The target is a recombinase family protein from Bacillaceae.

Target sequence: MFRQLKLAVGYIRTASLETDVENIVRLKQERISRYCTTRSILIEEIIVDRGSSGLSPLVMRIGGGMLIDYIMKGETDCIVVHHLFELSRDIEELHCLLKIFKEKGITLIDLSILDSEKML

Starting nanobody, numbered sequentially along its chain: EVQLVESGGGLVQPGGSLRLSCAASGGPFKSHIDGWFRQAPGKEREFVAAISWSRDSMAYADSVKGRFTISADNSKNTAYLQMNSLKPEDTAVYYCAKRESPRLGDWGQGTLVTVSS

This is the structural model for those sequences.
């Protein structure tokens, strides 16, 4: 029984036009790691889709397909992203994903919301 | 079939230290997650510590933070739990678990840790 252990998968997508992709990926990975460490959440994986369109279906991205696998097999308790739009910029897809997360008991952590709340 | 063997338990005085080992054999080993759990008499098994060594990520129960350290040696398929500043409340049978699928993994038979005067 692993009820007291929370497992997380981080997901990062960088836009196609990013000029400093590896530094951005590193900083995003560090932010996800800090969030999880302070809350005793174990990171299983941080998945990165470099230079990928948010309008392409998540399942069709190499990393996105891996993330879908974690979700459907019930292999994660949390998904951590810097912004919801890293998952998808397609609003219909986002609503579908959020519904699936709720049905599977997966917590979505959107770090951009947490940062905004601190500023208020 | 994967076999897990815990070792390193024993009797120790409060404030003392012990190092537990969890040797895995029988592979193949797909999992990157090793965990330690414990069960005191009459209580439910509780989480102690876990490590994902592919991501170098660790998690600890609040009751052991700052006192216990989990580590792993991938070349030996062995996970370790360094237990410092032990308290009588840490008395329990300690189990390791290896996640061979993303779900629950196999358990070892346990090693007894007794912290007493």
């Amino acid at each position: 029984m692993f009820r007291q252990l929370k497992l997380a998968v981080g997901y990062i997508r960088t836009a196609s036009l990013e000029t400093d992709v590896e530094n951005i990926v590193r900083l995003k990975q560090e932010r996800i790691s800090r969030y999880c460490t302070t809350r005793s959440i174990l990171i299983e994986e941080i998945i990165v889709d470099r230079g990928s369109s948010g309008l392409s279906p998540l399942v069709m991205r190499i990393g996105g397909g891996m993330l879908i696998d974690y979700i459907m097999k019930g292999e994660t308790d949390c998904i951590v992203v810097h912004h919801l739009f890293e998952l998808s910029r397609d609003i219909e897809e986002l609503h579908c994903l959020l519904k699936i997360f709720k049905e599977k008991g997966i917590t979505l952590i959107d770090l951009s919301i947490l940062d905004s709340e601190k500023m208020l | 079939e994967v076999q897990l063997v815990e070792s390193g338990g024993g009797l120790v005085q409060p404030g003392g230290s012990l190092r537990l080992s969890c040797a895995a054999s029988g592979g193949p080993f797909k999992s990157h997650i090793d965990g330690w759990f414990r069960q005191a008499p009459g209580k439910e098994r509780e989480f102690v510590a876990a490590i994902s060594w592919s991501r170098d990520s660790m998690a600890y129960a609040d009751s052991v933070k700052g006192r216990f350290t989990i580590s792993a040696d991938n070349s030996k398929n062995t996970a370790y739990l360094q237990m410092n500043s032990l308290k009588p409340e840490d008395t329990a049978v300690y189990y390791c678990a290896k996640r061979e699928s993303p779900r629950l993994g196999d358990w070892g038979q346990g090693t007894l840790v007794t912290v007493s005067s």

All structures here are predicted, and each effect on binding is a computed judgment of the modelled interface rather than a measurement.

## Step 1: Ser57 and Met58

What happens with asparagine in place of Ser57 and threonine in place of Met58, in the binder's CDR2 loop?

Predicted affinity is much lower than for the starting design. Ser57 rests against target Ile43 and hydrogen-bonds to its backbone, while Met58 only grazes target Leu42. The variant has no reliable modelled position, and neither substitution can be singled out.

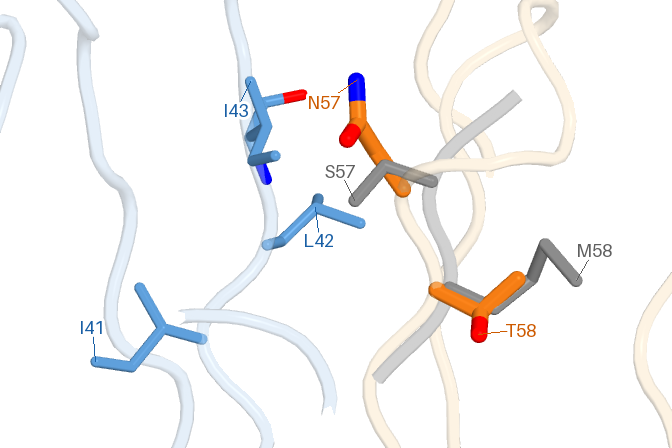
Asparagine in place of Ser57 and threonine in place of Met58, overlaid on the earlier pose, with old side chains gray, new ones orange and target Ile41, Leu42 and Ile43 blue. Throughout, dashed lines are the polar contacts of just the one model drawn; the text goes by what most predictions agree on, which may be fewer bonds.

## Step 2: Pro102

What does histidine in place of Pro102 do in CDR3?

Computed binding is about unchanged. Proline makes no lasting contact, whereas histidine lies against target Lys73 and Glu75. Added contact alone is not enough, and the starting design remains the current lead.

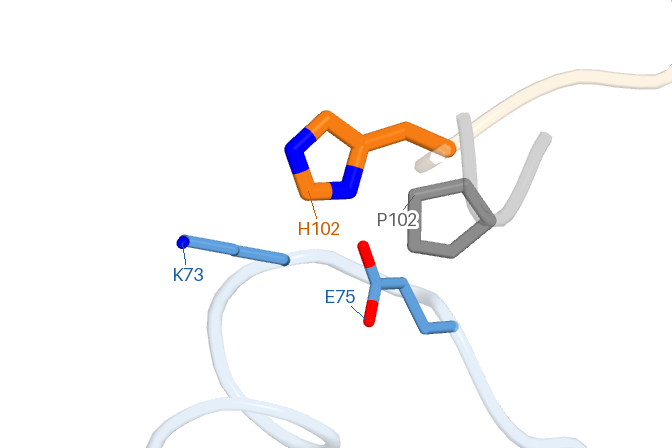
Histidine in place of Pro102, with target Lys73 and Glu75.

## Step 3: Arg55 and Pro102

What if phenylalanine in place of Arg55, in CDR2, accompanies histidine in place of Pro102?

The pair scores about level with the current lead and is not kept. Arg55 lies along target Ile43, Glu45 and Ile46; phenylalanine covers these and Glu44, suggesting that a positive charge is dispensable here. His102 again meets target Lys73 and Glu75.

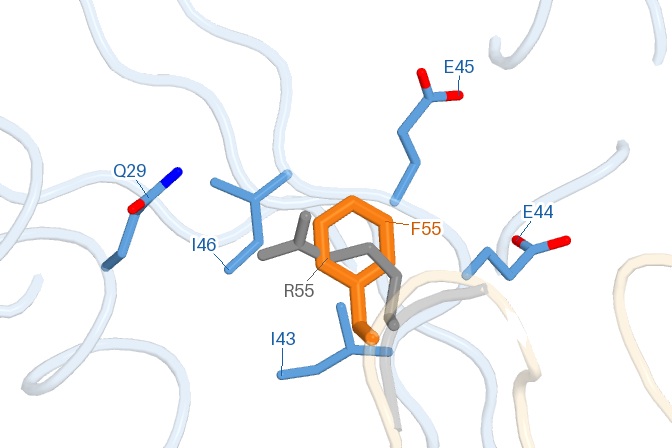
Phenylalanine in place of Arg55, with target Ile43, Glu44, Glu45 and Ile46.

## Step 4: Ile33 and Leu104

How does the binder fare with asparagine in place of Ile33 in CDR1 and threonine in place of Leu104 in CDR3?

Computed binding goes down sharply. Ile33 sits against target Leu7, Leu42 and Glu44, and Leu104 brushes target Met1 and Phe2. Making both polar may remove useful hydrophobic contact, though the variant cannot be placed with confidence.

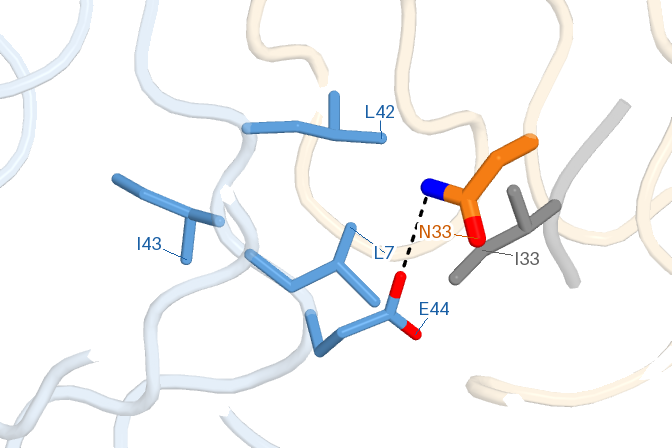
Asparagine in place of Ile33, with target Leu7, Leu42 and Glu44.

## Step 5: Ala50 and Arg103

What about lysine in place of both Ala50 in CDR2 and Arg103 in CDR3?

The combination is predicted to be harmful. Ala50 touches target Leu5, while Arg103 hardly reaches target Phe2. A long, charged side chain may fit poorly beside that leucine, but there is no dependable pose to check this against.

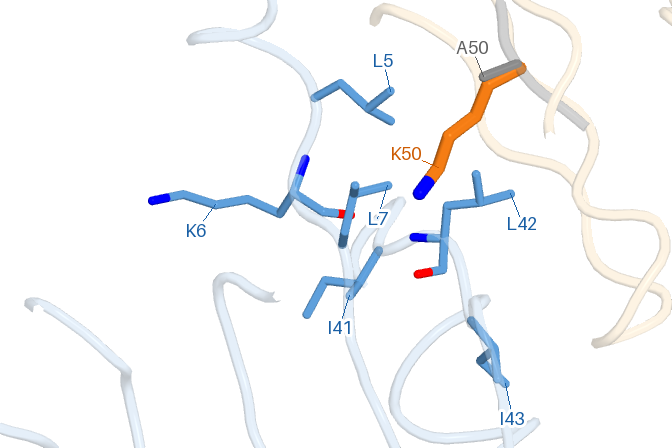
Lysine in place of Ala50, overlaid on the earlier pose, with target Leu5, Leu7 and Leu42.

## Step 6: Ile51 and Ser52

What follows from phenylalanine in place of Ile51 and tyrosine in place of Ser52, both in CDR2?

This variant scores far below the current lead. Ile51 scarcely meets the target, but Ser52 nestles against target Leu42 and hydrogen-bonds to the Ile43 backbone. The new pose is uncertain; two aromatic rings could crowd this close approach or distort the loop.

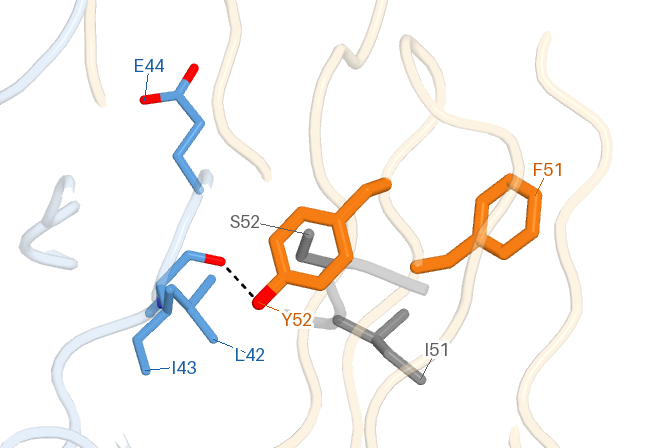
Phenylalanine in place of Ile51 and tyrosine in place of Ser52, with target Leu42, Ile43 and Glu44.

## Step 7: Arg99 and Pro102

How does CDR3 take leucine in place of Arg99 with histidine in place of Pro102?

Predicted affinity is lower. Arg99 contacts target Leu7 and forms a salt bridge with target Glu44, which leucine cannot do. No clear pose emerges, but since His102 alone is neutral, leucine is the likelier cause.

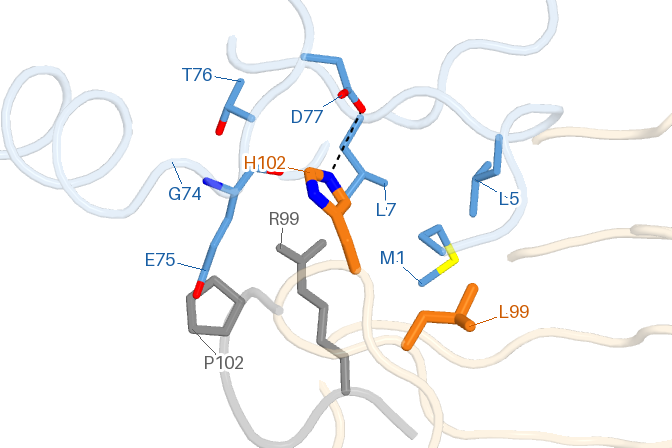
Leucine in place of Arg99 and histidine in place of Pro102, with target Leu5, Leu7 and Glu75.

## Step 8: Ser57

What does asparagine in place of Ser57 do alone?

It is predicted to be harmless, with no real gain, and is not kept. Asparagine retains serine's hydrogen bond to the target Ile43 backbone and adds others to target Thr37 and the Ile41 backbone. However, the binder shifts: Ser52 loses its bond to target Ile43, and Arg55 leaves target Ile43 and Ile46. Gains and losses may cancel.

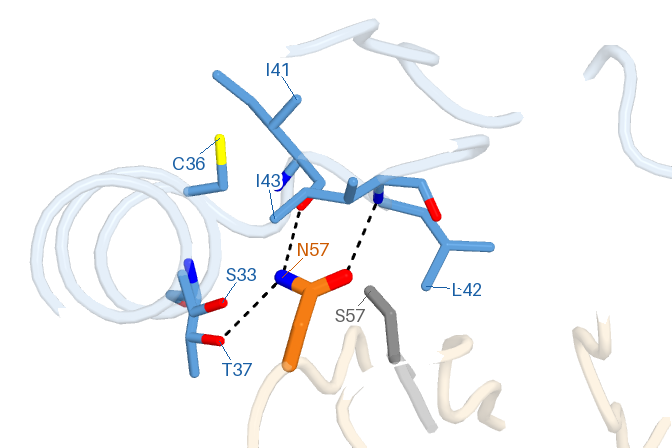
Asparagine in place of Ser57, with target Thr37, Ile41 and Ile43.

## Step 9: Arg99

And isoleucine in place of Arg99?

Computed binding goes down steeply. Isoleucine cannot reproduce the salt bridge to target Glu44, and its branched, hydrophobic shape may suit the site poorly. Without a trustworthy pose, both explanations remain inferences.

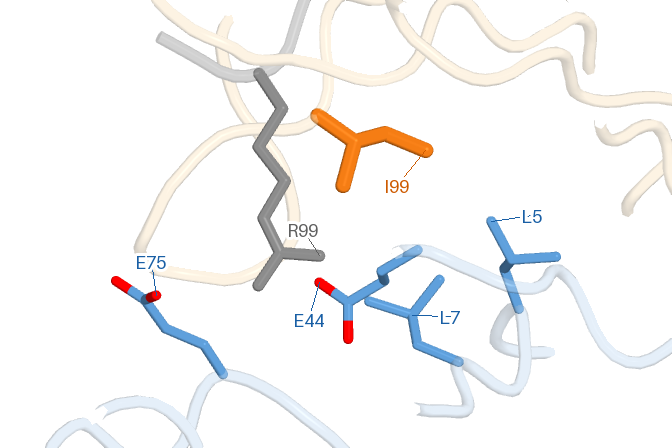
Isoleucine in place of Arg99, with target Leu7, Glu44 and Glu75.

## Step 10: Ala59 and Arg103

What comes of glutamine in place of Ala59 in CDR2 and leucine in place of Arg103?

The design scores below the current lead. Ala59 fits against target Ser40 and Leu42, where glutamine may lack room, while Arg103 only skims target Phe2. The variant's placement is unresolved, and either substitution could be responsible.

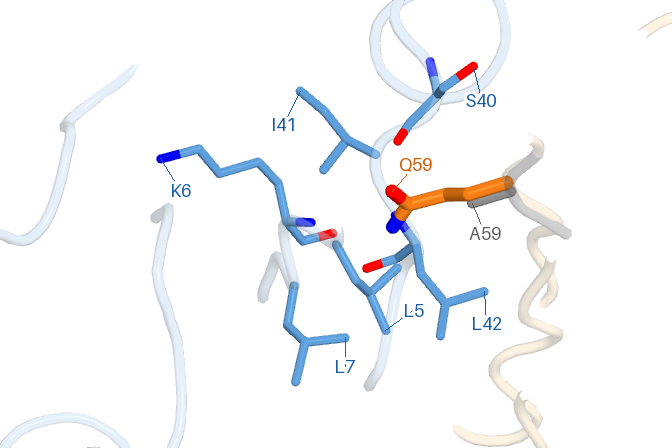
Glutamine in place of Ala59, overlaid on the earlier pose, with target Ser40, Ile41 and Leu42.

## Step 11: Arg55 and Ser57

What happens when phenylalanine in place of Arg55 joins asparagine in place of Ser57?

Predicted affinity is much higher, and this becomes the current lead. In a shifted pose, Phe55 keeps arginine's contacts with target Ile43, Glu45 and Ile46, and its backbone hydrogen-bonds to target Ser33. Asn57 bonds to target Thr37 and the Ile41 and Ile43 backbones. The Met58 backbone also gains a bond to target Thr37 and Ala50 reaches target Leu42, although Ile33 leaves target Glu44.

Neither substitution helps in earlier steps. Phenylalanine seems to preserve the packing that arginine loses when Asn57 moves the binder.

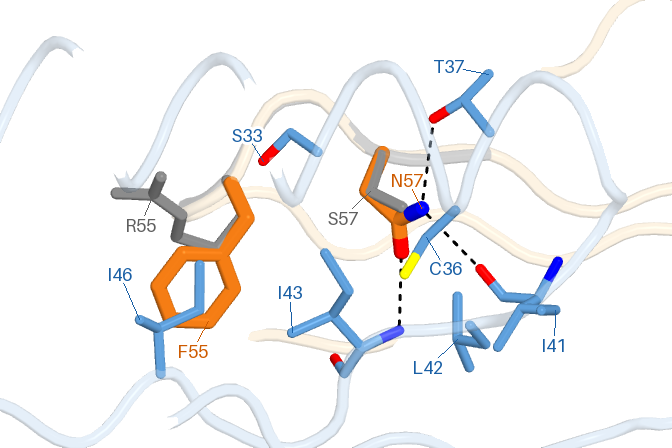
Phenylalanine in place of Arg55 and asparagine in place of Ser57, the old binder overlaid on the new pose, with target Ser33, Thr37, Ile41, Ile43 and Ile46.

## Step 12: Ile51

Does valine in place of Ile51 change anything?

Computed binding stays about the same, so Ile51 remains. Either side chain only grazes target Leu42. New contacts elsewhere, from Arg45 to target Phe2 and from Arg103 to target Leu7 and Glu75, bring no evident benefit.

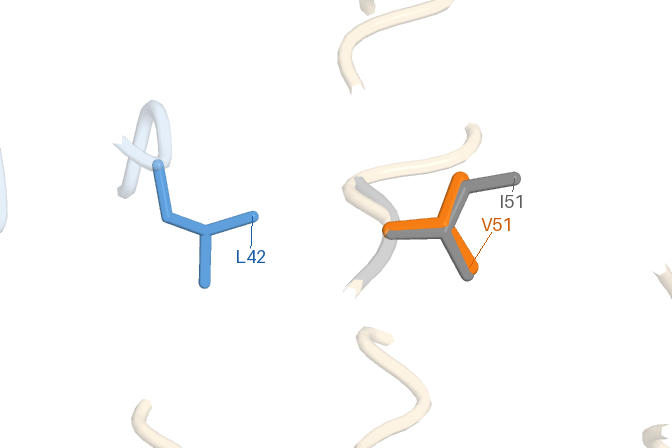
Valine in place of Ile51, with target Leu42.

## Step 13: Asn57

What is the effect of valine in place of Asn57?

It is predicted to be very harmful. Valine has no amide to hydrogen-bond with target Thr37 and the Ile41 and Ile43 backbones. That loss probably explains the drop, though the variant has no well-defined pose.

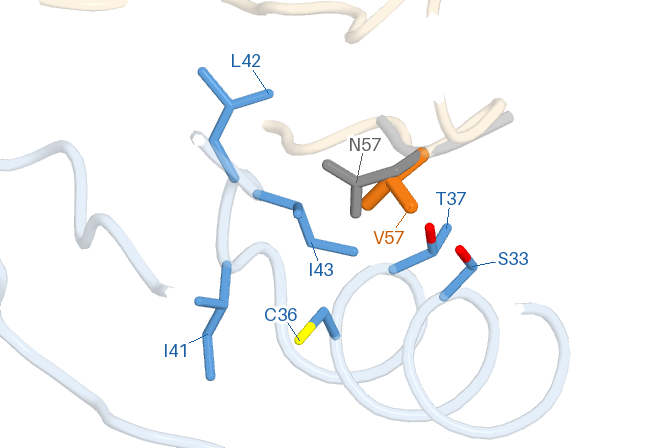
Valine in place of Asn57, overlaid on the earlier pose, with target Thr37, Ile41 and Ile43.

## Step 14: Arg99

How does glycine in place of Arg99 compare?

It scores roughly level with the current lead and is not adopted. Arginine's salt bridges to target Glu44 and Glu75 disappear, as does Ser52's bond to target Ile43, while Pro102 now touches target Glu44. The bridges appear dispensable in this design. The earlier losses with leucine and isoleucine may instead reflect hydrophobic bulk, or greater reliance on Arg99 before CDR2 changed.

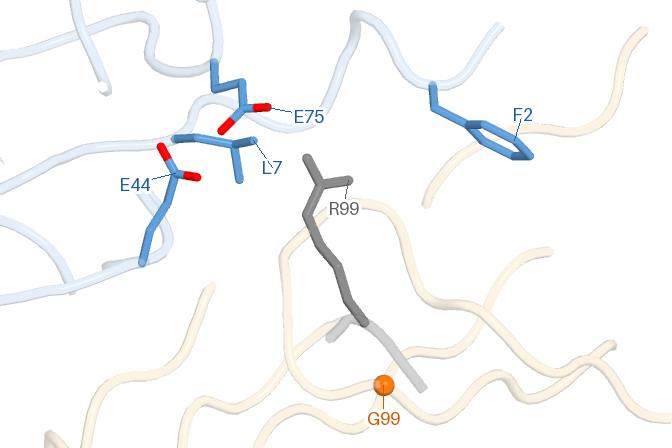
Glycine in place of Arg99, with target Glu44 and Glu75.

## Step 15: Asn57 and Arg99

What about lysine in place of Asn57 with threonine in place of Arg99?

Predicted affinity is far lower. The pair removes both the amide that bonds to target Thr37, Ile41 and Ile43 and the arginine that pairs with target Glu44 and Glu75, leaving no credible pose. The previous two steps point toward position 57, but threonine may contribute.

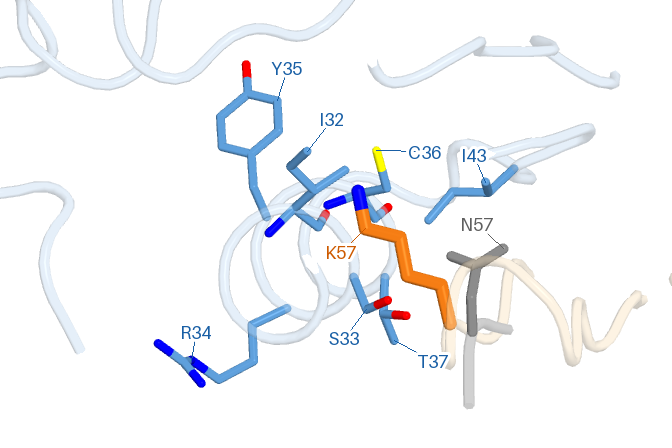
Lysine in place of Asn57, overlaid on the earlier pose, with target Ser33, Thr37 and Ile43.

## Step 16: Met58

What does threonine in place of Met58 do by itself?

Computed binding goes up, and the substitution is carried forward. Both residues hydrogen-bond to target Thr37 through their backbone, so the contacts do not explain the gain. The same threonine is part of the poorly scoring pair in step 1, suggesting that its effect depends on its neighbors.

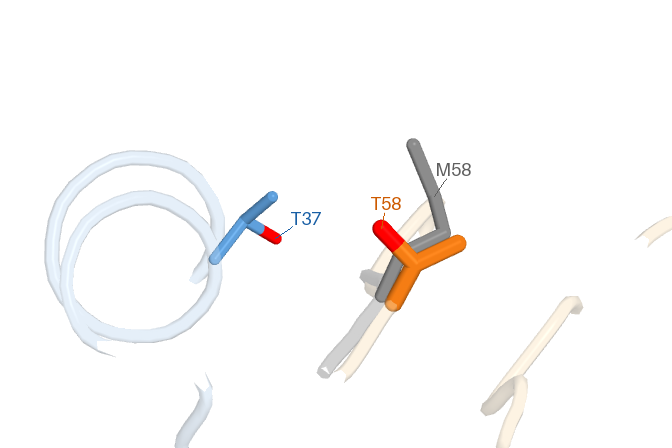
Threonine in place of Met58, with target Thr37.

## Step 17: Ser52 and Glu100

How do asparagine in place of Ser52 and, in CDR3, lysine in place of Glu100 fare together?

They score above the current lead, and both are kept. Asn52 preserves the bond to the target Ile43 backbone without serine's packing on target Leu42. Where Glu100 has no stable contact, Lys100 lies against target Leu7 and takes over the Glu44 salt bridge from Arg99, despite the like charge of target Lys73 nearby. His32 loses a bond to the target Glu44 backbone, and Asn57 loses contact with target Leu42. The charge reversal plausibly helps, but neither substitution is tested alone.

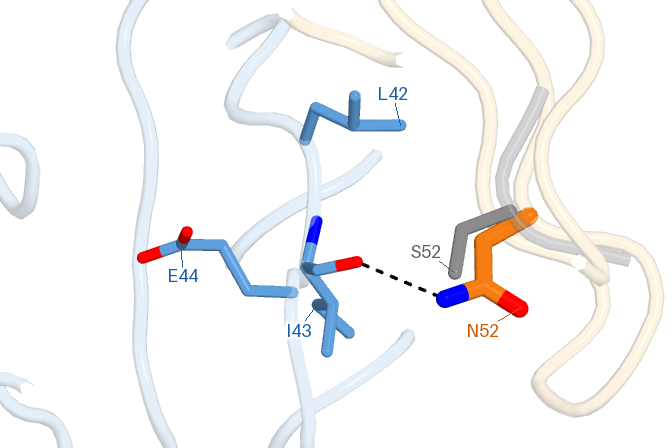
Asparagine in place of Ser52, with target Leu42, Ile43 and Glu44.

## Step 18: Ile33

What results from proline in place of Ile33?

Predicted affinity is lower. Proline touches target Leu42 just as isoleucine does, and Asn57 regains contact with that leucine, so the contacts offer no clear cause. Proline may constrain CDR1 unfavorably.

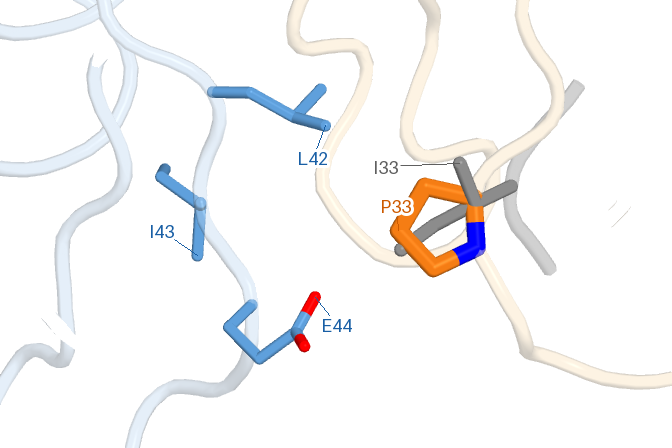
Proline in place of Ile33, with target Leu42, Ile43 and Glu44.

## Step 19: Ile33 and Pro102

What if proline in place of Ile33 comes with histidine in place of Pro102?

The pair scores below the current lead. Pro33 and Asn57 again touch target Leu42, and His102 trades proline's faint contact with target Phe2 for packing on target Glu75. Given step 18, Pro33 probably accounts for the decline.

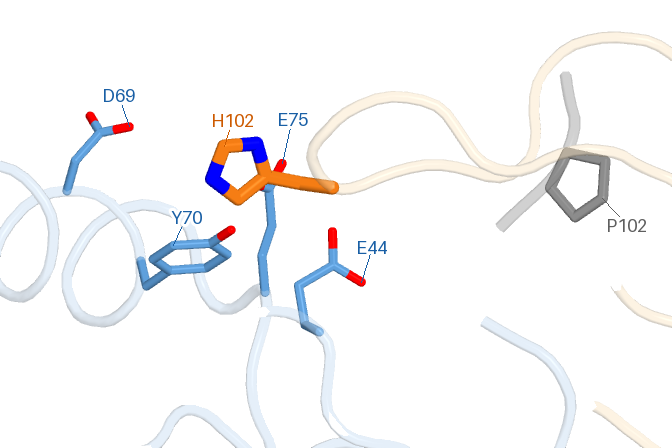
Histidine in place of Pro102, the old binder overlaid on the new pose, with target Glu44 and Glu75.

## Which design comes out ahead?

The design from step 17 is the best overall, with predicted affinity far higher than the start and a confidently modelled interface. It carries Asn52, Phe55, Asn57, Thr58 and Lys100.

Final sequence: EVQLVESGGGLVQPGGSLRLSCAASGGPFKSHIDGWFRQAPGKEREFVAAINWSFDNTAYADSVKGRFTISADNSKNTAYLQMNSLKPEDTAVYYCAKRKSPRLGDWGQGTLVTVSS

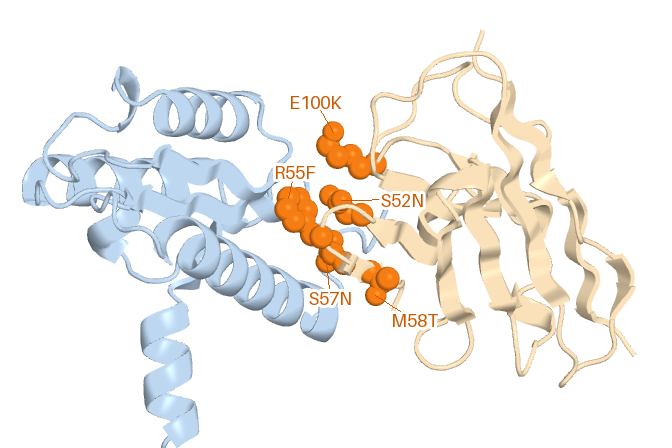
The whole final complex, with the target pale blue, the binder pale orange and side chains that differ from the start as orange spheres.

## What does this target want from a binder?

The predictions favor a CDR2 that follows the target from Ser40 to Ile46, pairing with exposed backbone while covering hydrophobic side chains. At its center are an amide at binder position 57, bonding to target Thr37, Ile41 and Ile43, and an aromatic ring at 55 against target Ile43 and Ile46. They help as a pair, and threonine is then preferred at 58. A compact hydrogen-bonding residue suits 52, and alanine appears to suit 50 and 59.

Around that core, the favored design keeps Ile33 on target Leu42 and places a positive CDR3 side chain, Lys100, by target Glu44. Framework residues Phe37, Arg45 and Trp107 meet target Phe2, Phe47 covers target Gln4 and Leu5, and the Tyr60 backbone bonds to target Ser40.

The predictions argue against valine at binder position 57, proline at 33 and, at least in the starting design, bulky aliphatic residues at 99. Evidence from paired substitutions alone also cautions against lysine at 50 or 57, aromatics at 51 and 52, glutamine at 59 and asparagine at 33.